# An antibody Fv against an antibiotic biosynthesis monooxygenase

The target, a monooxygenase from a Gammaproteobacteria bacterium: MAVVLTGYIKVSRSERRVIQQHLAQHIQNTRQEAGCLAFEVNQSAEDDCVFTVFECFKDQAAFESHQARVKVSLWGEISRNAERVYSIETRDAATSVKAL

The starting Fv: VH: EVQLVESGGVLVKPGGSLKLSCAASGFTFSEYLMSWVRQTPEKRLEWVATIGSSGGRAYYTDDVKGRFTVSRDNARNNLFLQMSHLRSEDTGIYYCSRIWSYGESDFWGRGTTLTVSS VL: DIQMTQSPTSLSVSVGETVTITCRISENVFSGLAWYQQKEGKSPQLLVYATDNLEDGVPSRFSGSGSGTQYSLKINSLQSEDFGNYYCQHNLTIRFTFGGGTKVEIK

Folding the sequences together gives this model.
Amino acid sequence: MAVVLTGYIKVSRSERRVIQQHLAQHIQNTRQEAGCLAFEVNQSAEDDCVFTVFECFKDQAAFESHQARVKVSLWGEISRNAERVYSIETRDAATSVKAL
Amino acid sequence: EVQLVESGGVLVKPGGSLKLSCAASGFTFSEYLMSWVRQTPEKRLEWVATIGSSGGRAYYTDDVKGRFTVSRDNARNNLFLQMSHLRSEDTGIYYCSRIWSYGESDFWGRGTTLTVSS
Amino acid sequence: DIQMTQSPTSLSVSVGETVTITCRISENVFSGLAWYQQKEGKSPQLLVYATDNLEDGVPSRFSGSGSGTQYSLKINSLQSEDFGNYYCQHNLTIRFTFGGGTKVEIK
Repeated sequence: MAVVLTGYIKVSRSERRVIQQHLAQHIQNTRQEAGCLAFEVNQSAEDDCVFTVFECFKDQAAFESHQARVKVSLWGEISRNAERVYSIETRDAATSVKAL
Repeated sequence: EVQLVESGGVLVKPGGSLKLSCAASGFTFSEYLMSWVRQTPEKRLEWVATIGSSGGRAYYTDDVKGRFTVSRDNARNNLFLQMSHLRSEDTGIYYCSRIWSYGESDFWGRGTTLTVSS
Repeated sequence: DIQMTQSPTSLSVSVGETVTITCRISENVFSGLAWYQQKEGKSPQLLVYATDNLEDGVPSRFSGSGSGTQYSLKINSLQSEDFGNYYCQHNLTIRFTFGGGTKVEIK
């Protein structure tokens, strides 16, 4: 069962530029994870302190491995104070990814 | 032009204290994580400390924890390393560096030399 | 802690030769590896970041490669200005670690 995460993070105005600077590494590292099917993070055009998030992992184990890696990563330390607002669902892996 | 200029390195006796400074210019200092890296007489590079862009969080290699404190003054574009209980193993060239988007040290200062004589 | 082994420790080579330096890490660093050059009497300078991205102003004879736990820096057709020390560095965690260094010197 695929794990699909949608939502956003919100960072303080003072942190927004450091977040922007390190976002590319975070995306690249996540997309290299074996179970990552999709990973998108984009700065909102309406509020430059808000970053929209879309993630899809092949199963719960892949999602948990991702979370464990992020916790100790440079991104994890930089984004530690970010407000996270997420919606998480599980779907049949074949239908969840291909429906995009 | 990006500039990082370290100062304050001198000869100090074991057990002594010293504060190093790094003056930054040519970039928006408050947008970067900053690090101290030292080079031993054997030419090894050793990470010492990193400080977050706001100065709120600092990270240290284990053997300096409790002895060294990194700090920054974003209004004056200065990075500092306060050192105490100095040991002969602390001898080396101390560089400040800025940390860029992939965690790389994309610019290094010229270094300041600390000698701790036994 | 993450262990890094850089090899060889030194090389004695002639101008025009191709040099490969290897950095082996105890954990997968997800391509989060940089290479630095230090010429005699100078501070280190960034050559390569994120495995294979050349820093601006670095000659194209330098290239980085690798993945997972093993990474390499290659110098094609080495020039006289390329002699010096080379260091790898990972950034998987905020606790940055450097390799032991490789001295590249003239034969």

The site comprised a helical stretch from Arg17 to Gln32, neighbouring Glu33, and a second segment from Arg69 to Arg80. CDR-H1 and CDR-H3 lay along the first stretch, CDR-H2 met the second, and the VL loops touched both.

Binder residues are labelled VH or VL and numbered sequentially along each chain; unlabelled residues belong to the target. Nothing was measured: every structure and outcome here was computed.

## The VL loops and their VH neighbours

Predicted binding was greatly reduced by VH G103I with VL F30Y. VH Gly103 had grazed Gln25 and Leu74, and VL Phe30 had rested on Asn29, Glu33 and Arg69. The variant had no reliable pose, though isoleucine may have crowded a space suited to glycine.

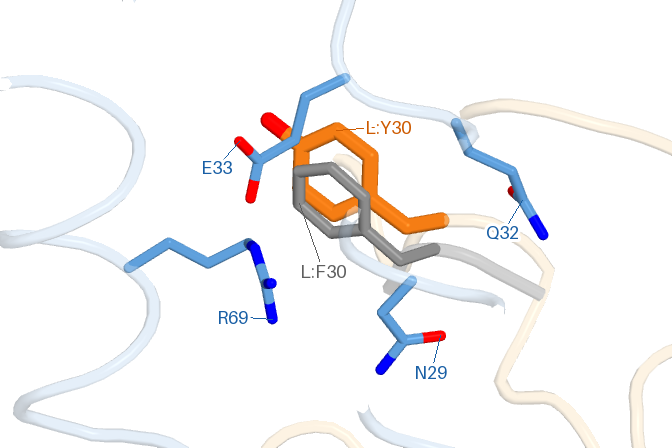
VL F30Y laid onto the earlier pose near Asn29, Glu33 and Arg69, with the old side chain gray, the new orange and target residues blue. Here and below, any dashes link polar atoms that lie close in one sampled model; the text counts only contacts that most of the models share.

VH E31D/I99V with VL L92Y ranked higher and became the current lead. VH Asp31 kept the salt bridge to Arg17, while VH Val99 made no lasting contact. Where leucine had only brushed the target, VL Tyr92 packed against Arg69 and formed a backbone-to-backbone hydrogen bond with Leu74. That was the clearest gain in contact, but the three swaps shared the result.

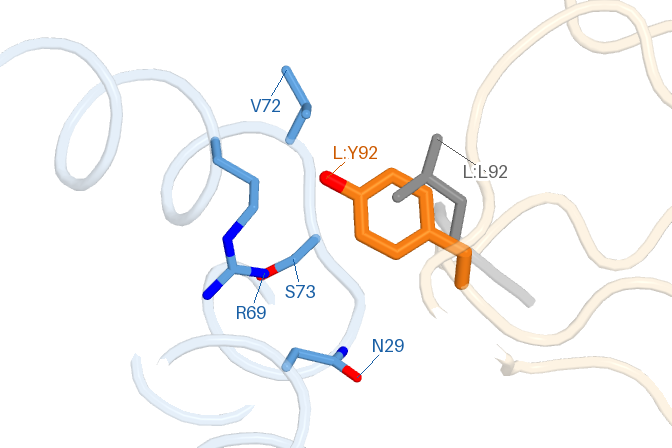
VL L92Y beside Arg69, Val72 and Ser73.

Computed binding went down with VH W100Q and VL I94M. VL Met94 still lay against Leu74 and Glu77, but VH Gln100 gave up tryptophan's packing on Gln21. Several other VL contacts also disappeared, so the missing ring was only one possible cause.

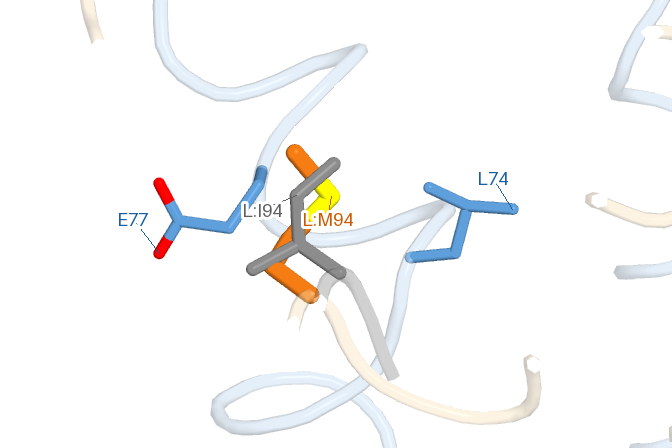
VL I94M beside Leu74 and Glu77.

VL F30Y alone raised predicted affinity and was carried forward. The ring stayed against Asn29, Gln32 and Arg69, and the residue's backbone gained a hydrogen bond to Gln32. Tyrosine plausibly suited this polar patch better. The result also cast suspicion on VH G103I in the first variant, although the background had since changed.

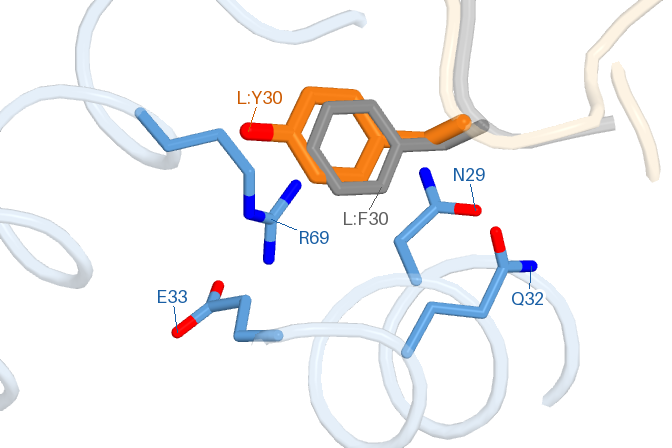
VL F30Y beside Asn29, Gln32 and Arg69.

The double reversion VH D31E with VL Y92L ranked far lower than the current lead. Either acid at VH 31 touched Arg17. VL Tyr92, however, had been packing on Arg69, Val72 and Ser73 and hydrogen-bonding to the backbones of Arg69 and Leu74, and leucine kept none of this.

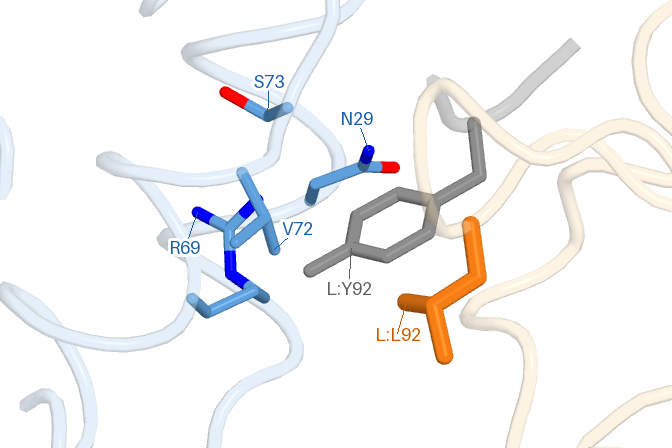
VL Y92L beside Arg69, Val72 and Ser73.

## CDR-H3 and CDR-L3 around Gln25 and Leu74

VH Y102E was predicted to diminish binding sharply. VH Tyr102 had covered Ala24 and Gln25 while its backbone hydrogen-bonded to Gln25. No dependable pose emerged with glutamate, which probably lacked the surface for this packing and put a charge against uncharged residues.

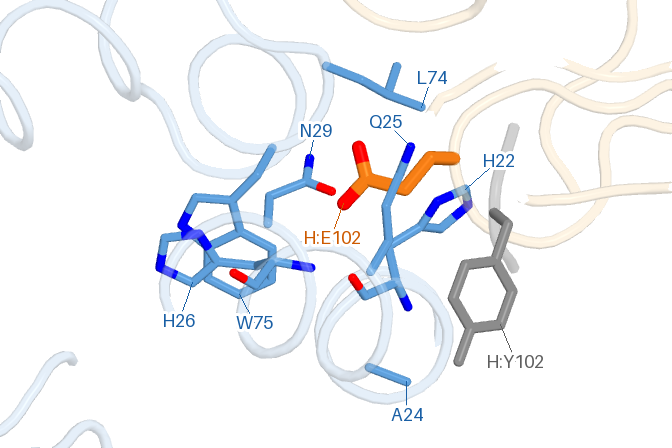
VH Y102E laid onto the earlier pose near Ala24 and Gln25.

Predicted affinity was much lower for VH G103S with VL Y92L. VH Gly103 had sat close to His22, Gln25 and Leu74, where even serine might have been cramped. But the VL tyrosine was gone too, and without a trustworthy pose the two effects could not be separated.

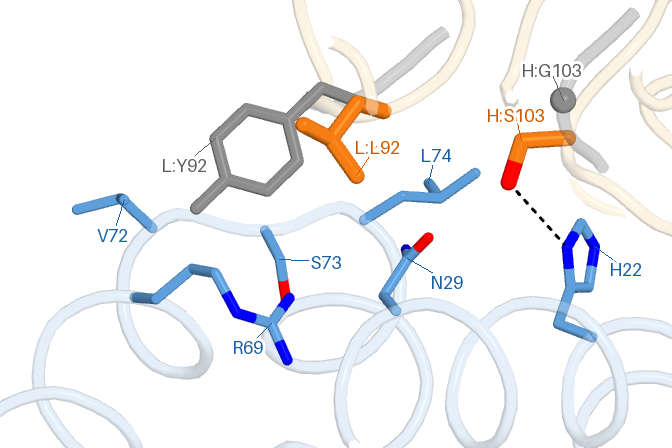
VL Y92L and VH G103S with His22, Arg69 and Leu74.

With VH Y102M and VL S31G/Y92A, computed binding dropped steeply. These swaps removed two rings that packed on the target and the hydroxyl through which VL Ser31 bonded to Gln32. The complex could not be modelled with confidence, leaving each swap's share unknown.

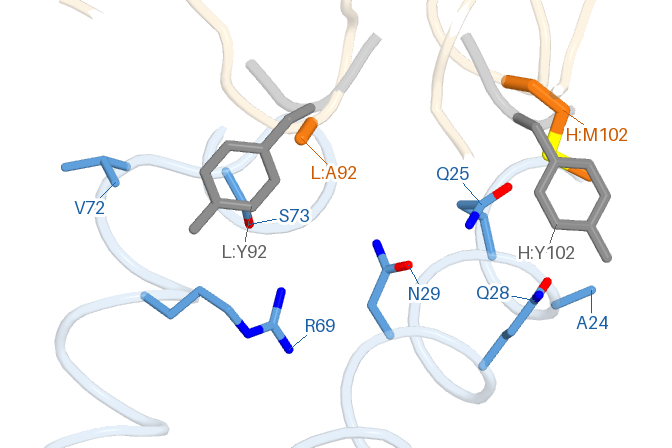
VL Y92A and VH Y102M with Ala24, Gln25 and Arg69.

VH Y102H with VL N91L/Y92E also ranked far lower. VH His102 still touched Gln25 but lost Ala24 and the backbone hydrogen bond, and VL Leu91 lost asparagine's bond to Gln25. VL Glu92 only skimmed Arg69 and Ser73: placing an acid near arginine did not produce a salt bridge.

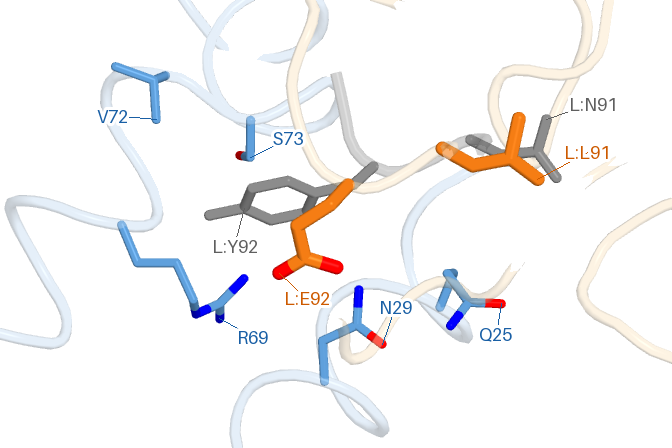
VL N91L/Y92E near Gln25, Arg69 and Ser73.

VL Y92L by itself greatly reduced predicted binding. Leucine kept only a glancing contact with Ser73. VL Tyr30 also lost its bond to Gln32, and VL Phe96 its packing on Leu74. This isolated the tyrosine's contribution and suggested that it helped seat its neighbours.

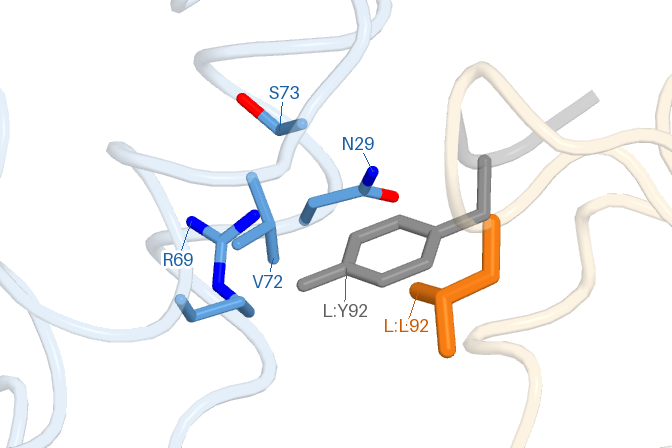
VL Y92L near Asn29, Arg69, Val72 and Ser73.

Computed binding went far down with VL N91R, which yielded no credible pose. VL Asn91 had bonded to Gln25 through its backbone, which arginine could in principle also do, so the long, charged side chain may simply not have fitted.

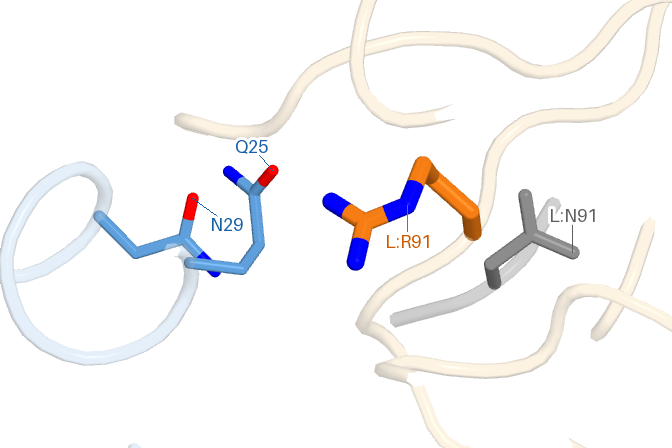
VL N91R beside Gln25 and Asn29.

Predicted affinity was lower for VH W100Y/S101L. VH Leu101 preserved serine's backbone bond to His22 and added packing on Gln21, but VH Tyr100 lost Gln21 and only brushed His22. Both replacements for tryptophan had now lost that contact, hinting that its larger ring mattered, though neither was tested alone.

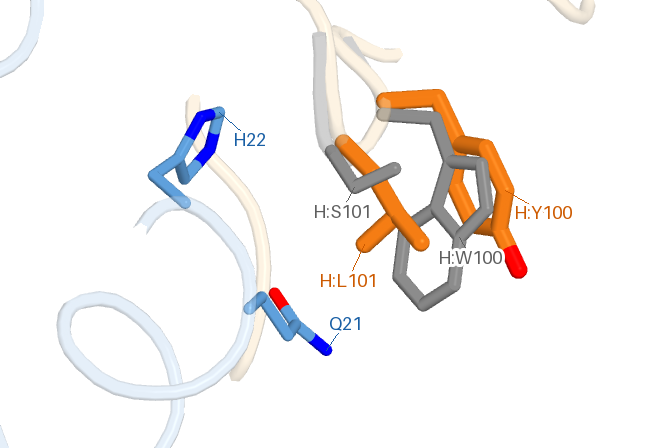
VH W100Y/S101L beside Gln21 and His22.

VL Y92N was predicted to diminish binding severely. Asparagine retained the backbone bond with Leu74 and added a hydrogen bond to Asn29, yet lost the packing on Arg69, Val72 and Ser73. New polar contacts apparently could not replace the ring.

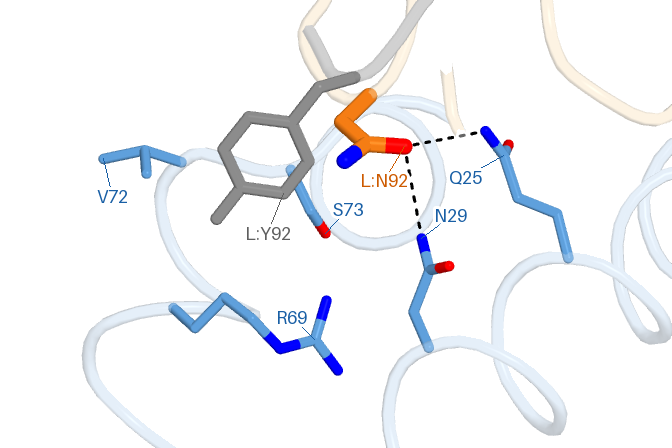
VL Y92N with Asn29, Arg69, Val72 and Ser73.

VH Y102M/G103Y ranked far lower, and its pose was too uncertain to interpret. Moving tyrosine one position along took the ring off Ala24 and Gln25 and put bulk where glycine had been. Either change could have disrupted the loop's fit.

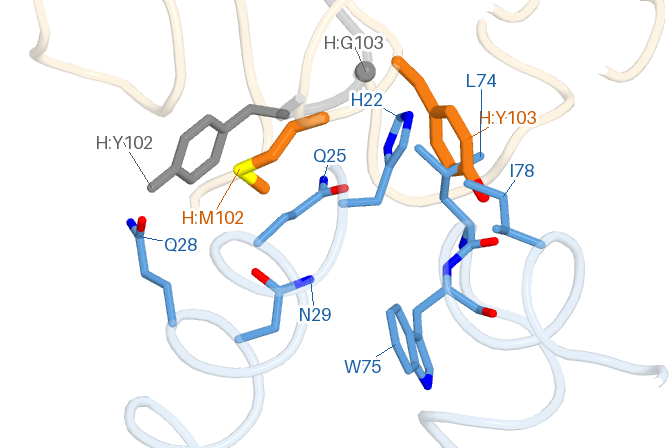
VH Y102M/G103Y laid onto the earlier pose near His22, Gln25 and Leu74.

## CDR-L1, CDR-H1 and CDR-H2

Predicted binding was improved by VL G32S, which joined the current lead. Glycine had made no stable contact, whereas serine hydrogen-bonded to both Gln25 and Asn29. A small hydroxyl, able to donate and accept, seemed well matched to these two amides. Gln28 also gained packing from VH Tyr102 and a backbone bond from VL Tyr30.

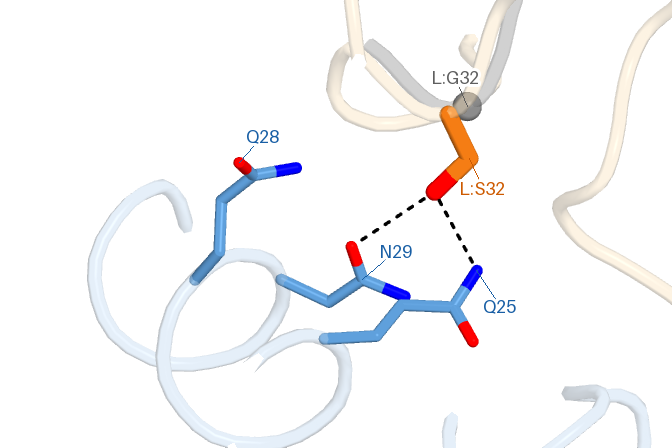
VL G32S beside Gln25, Gln28 and Asn29.

VH L33Y/Y59H was predicted to boost binding and was kept. VH Tyr33 retained leucine's contact with Ile78 and also reached Val18, spanning hydrophobic residues from both target segments. VH His59 preserved the packing and hydrogen bond with Glu77. VH Arg57 traded a bond to the backbone of Glu77 for a salt bridge with its side chain, while VH Tyr102 let go of Gln28. Neither swap could be credited alone.

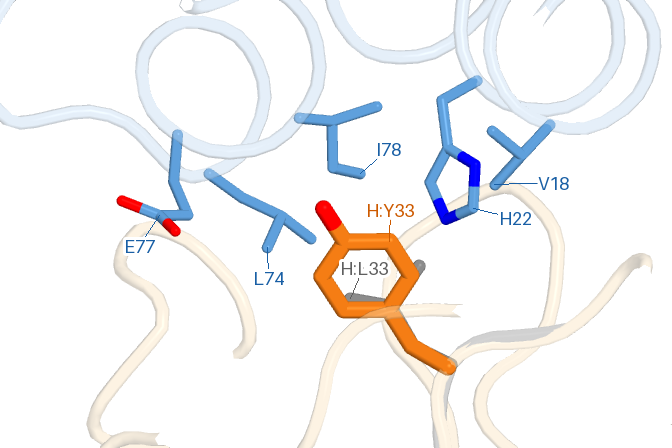
VH L33Y with Val18, Glu77 and Ile78.

## The whole interface

The best design carried VH E31D/L33Y/Y59H/I99V and VL F30Y/G32S/L92Y. It ranked far higher than the start, with a confidently predicted interface.

Its sequence: VH: EVQLVESGGVLVKPGGSLKLSCAASGFTFSDYYMSWVRQTPEKRLEWVATIGSSGGRAHYTDDVKGRFTVSRDNARNNLFLQMSHLRSEDTGIYYCSRVWSYGESDFWGRGTTLTVSS VL: DIQMTQSPTSLSVSVGETVTITCRISENVYSSLAWYQQKEGKSPQLLVYATDNLEDGVPSRFSGSGSGTQYSLKINSLQSEDFGNYYCQHNYTIRFTFGGGTKVEIK

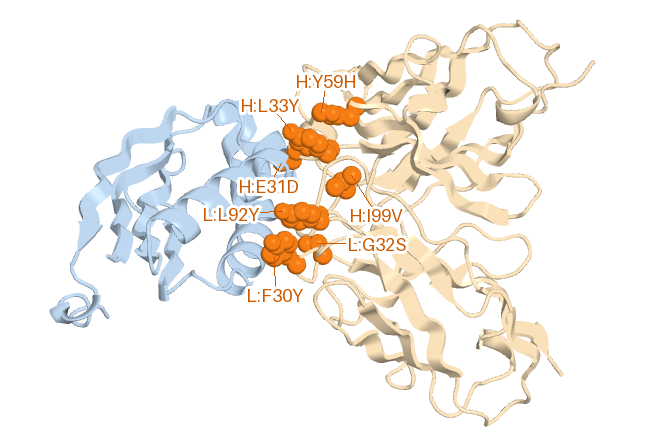
The final complex, with the target pale blue, the binder pale orange and side chains that differ from the start as orange spheres.

The predictions favored aromatic rings lying on the target surface. The evidence was strongest for VL Tyr92, against Arg69 and Ser73, and VH Tyr102, on Ala24 and Gln25. Tyrosine also outperformed phenylalanine at VL 30. VH Trp100 on Gln21 and VH Tyr33 on Val18 and Ile78 fitted the pattern, but were tested only alongside other swaps.

Around the rings, the models favored compact polar residues facing the target's amides: VL Ser32 for Gln25 and Asn29, VL Asn91 for Gln25 and, less certainly, VL Ser31 for Gln32. The best design also placed an acid at VH 31 beside Arg17, VH Arg57 and VH His59 at Glu77, and hydrophobic VL Ile94 and VL Phe96 on Leu74.

The predictions argued against smaller or acidic residues at VL 92, glutamate at VH 102 and arginine at VL 91. VH Gly103 also looked worth keeping, since every variant that enlarged it ranked far lower, although each carried another swap.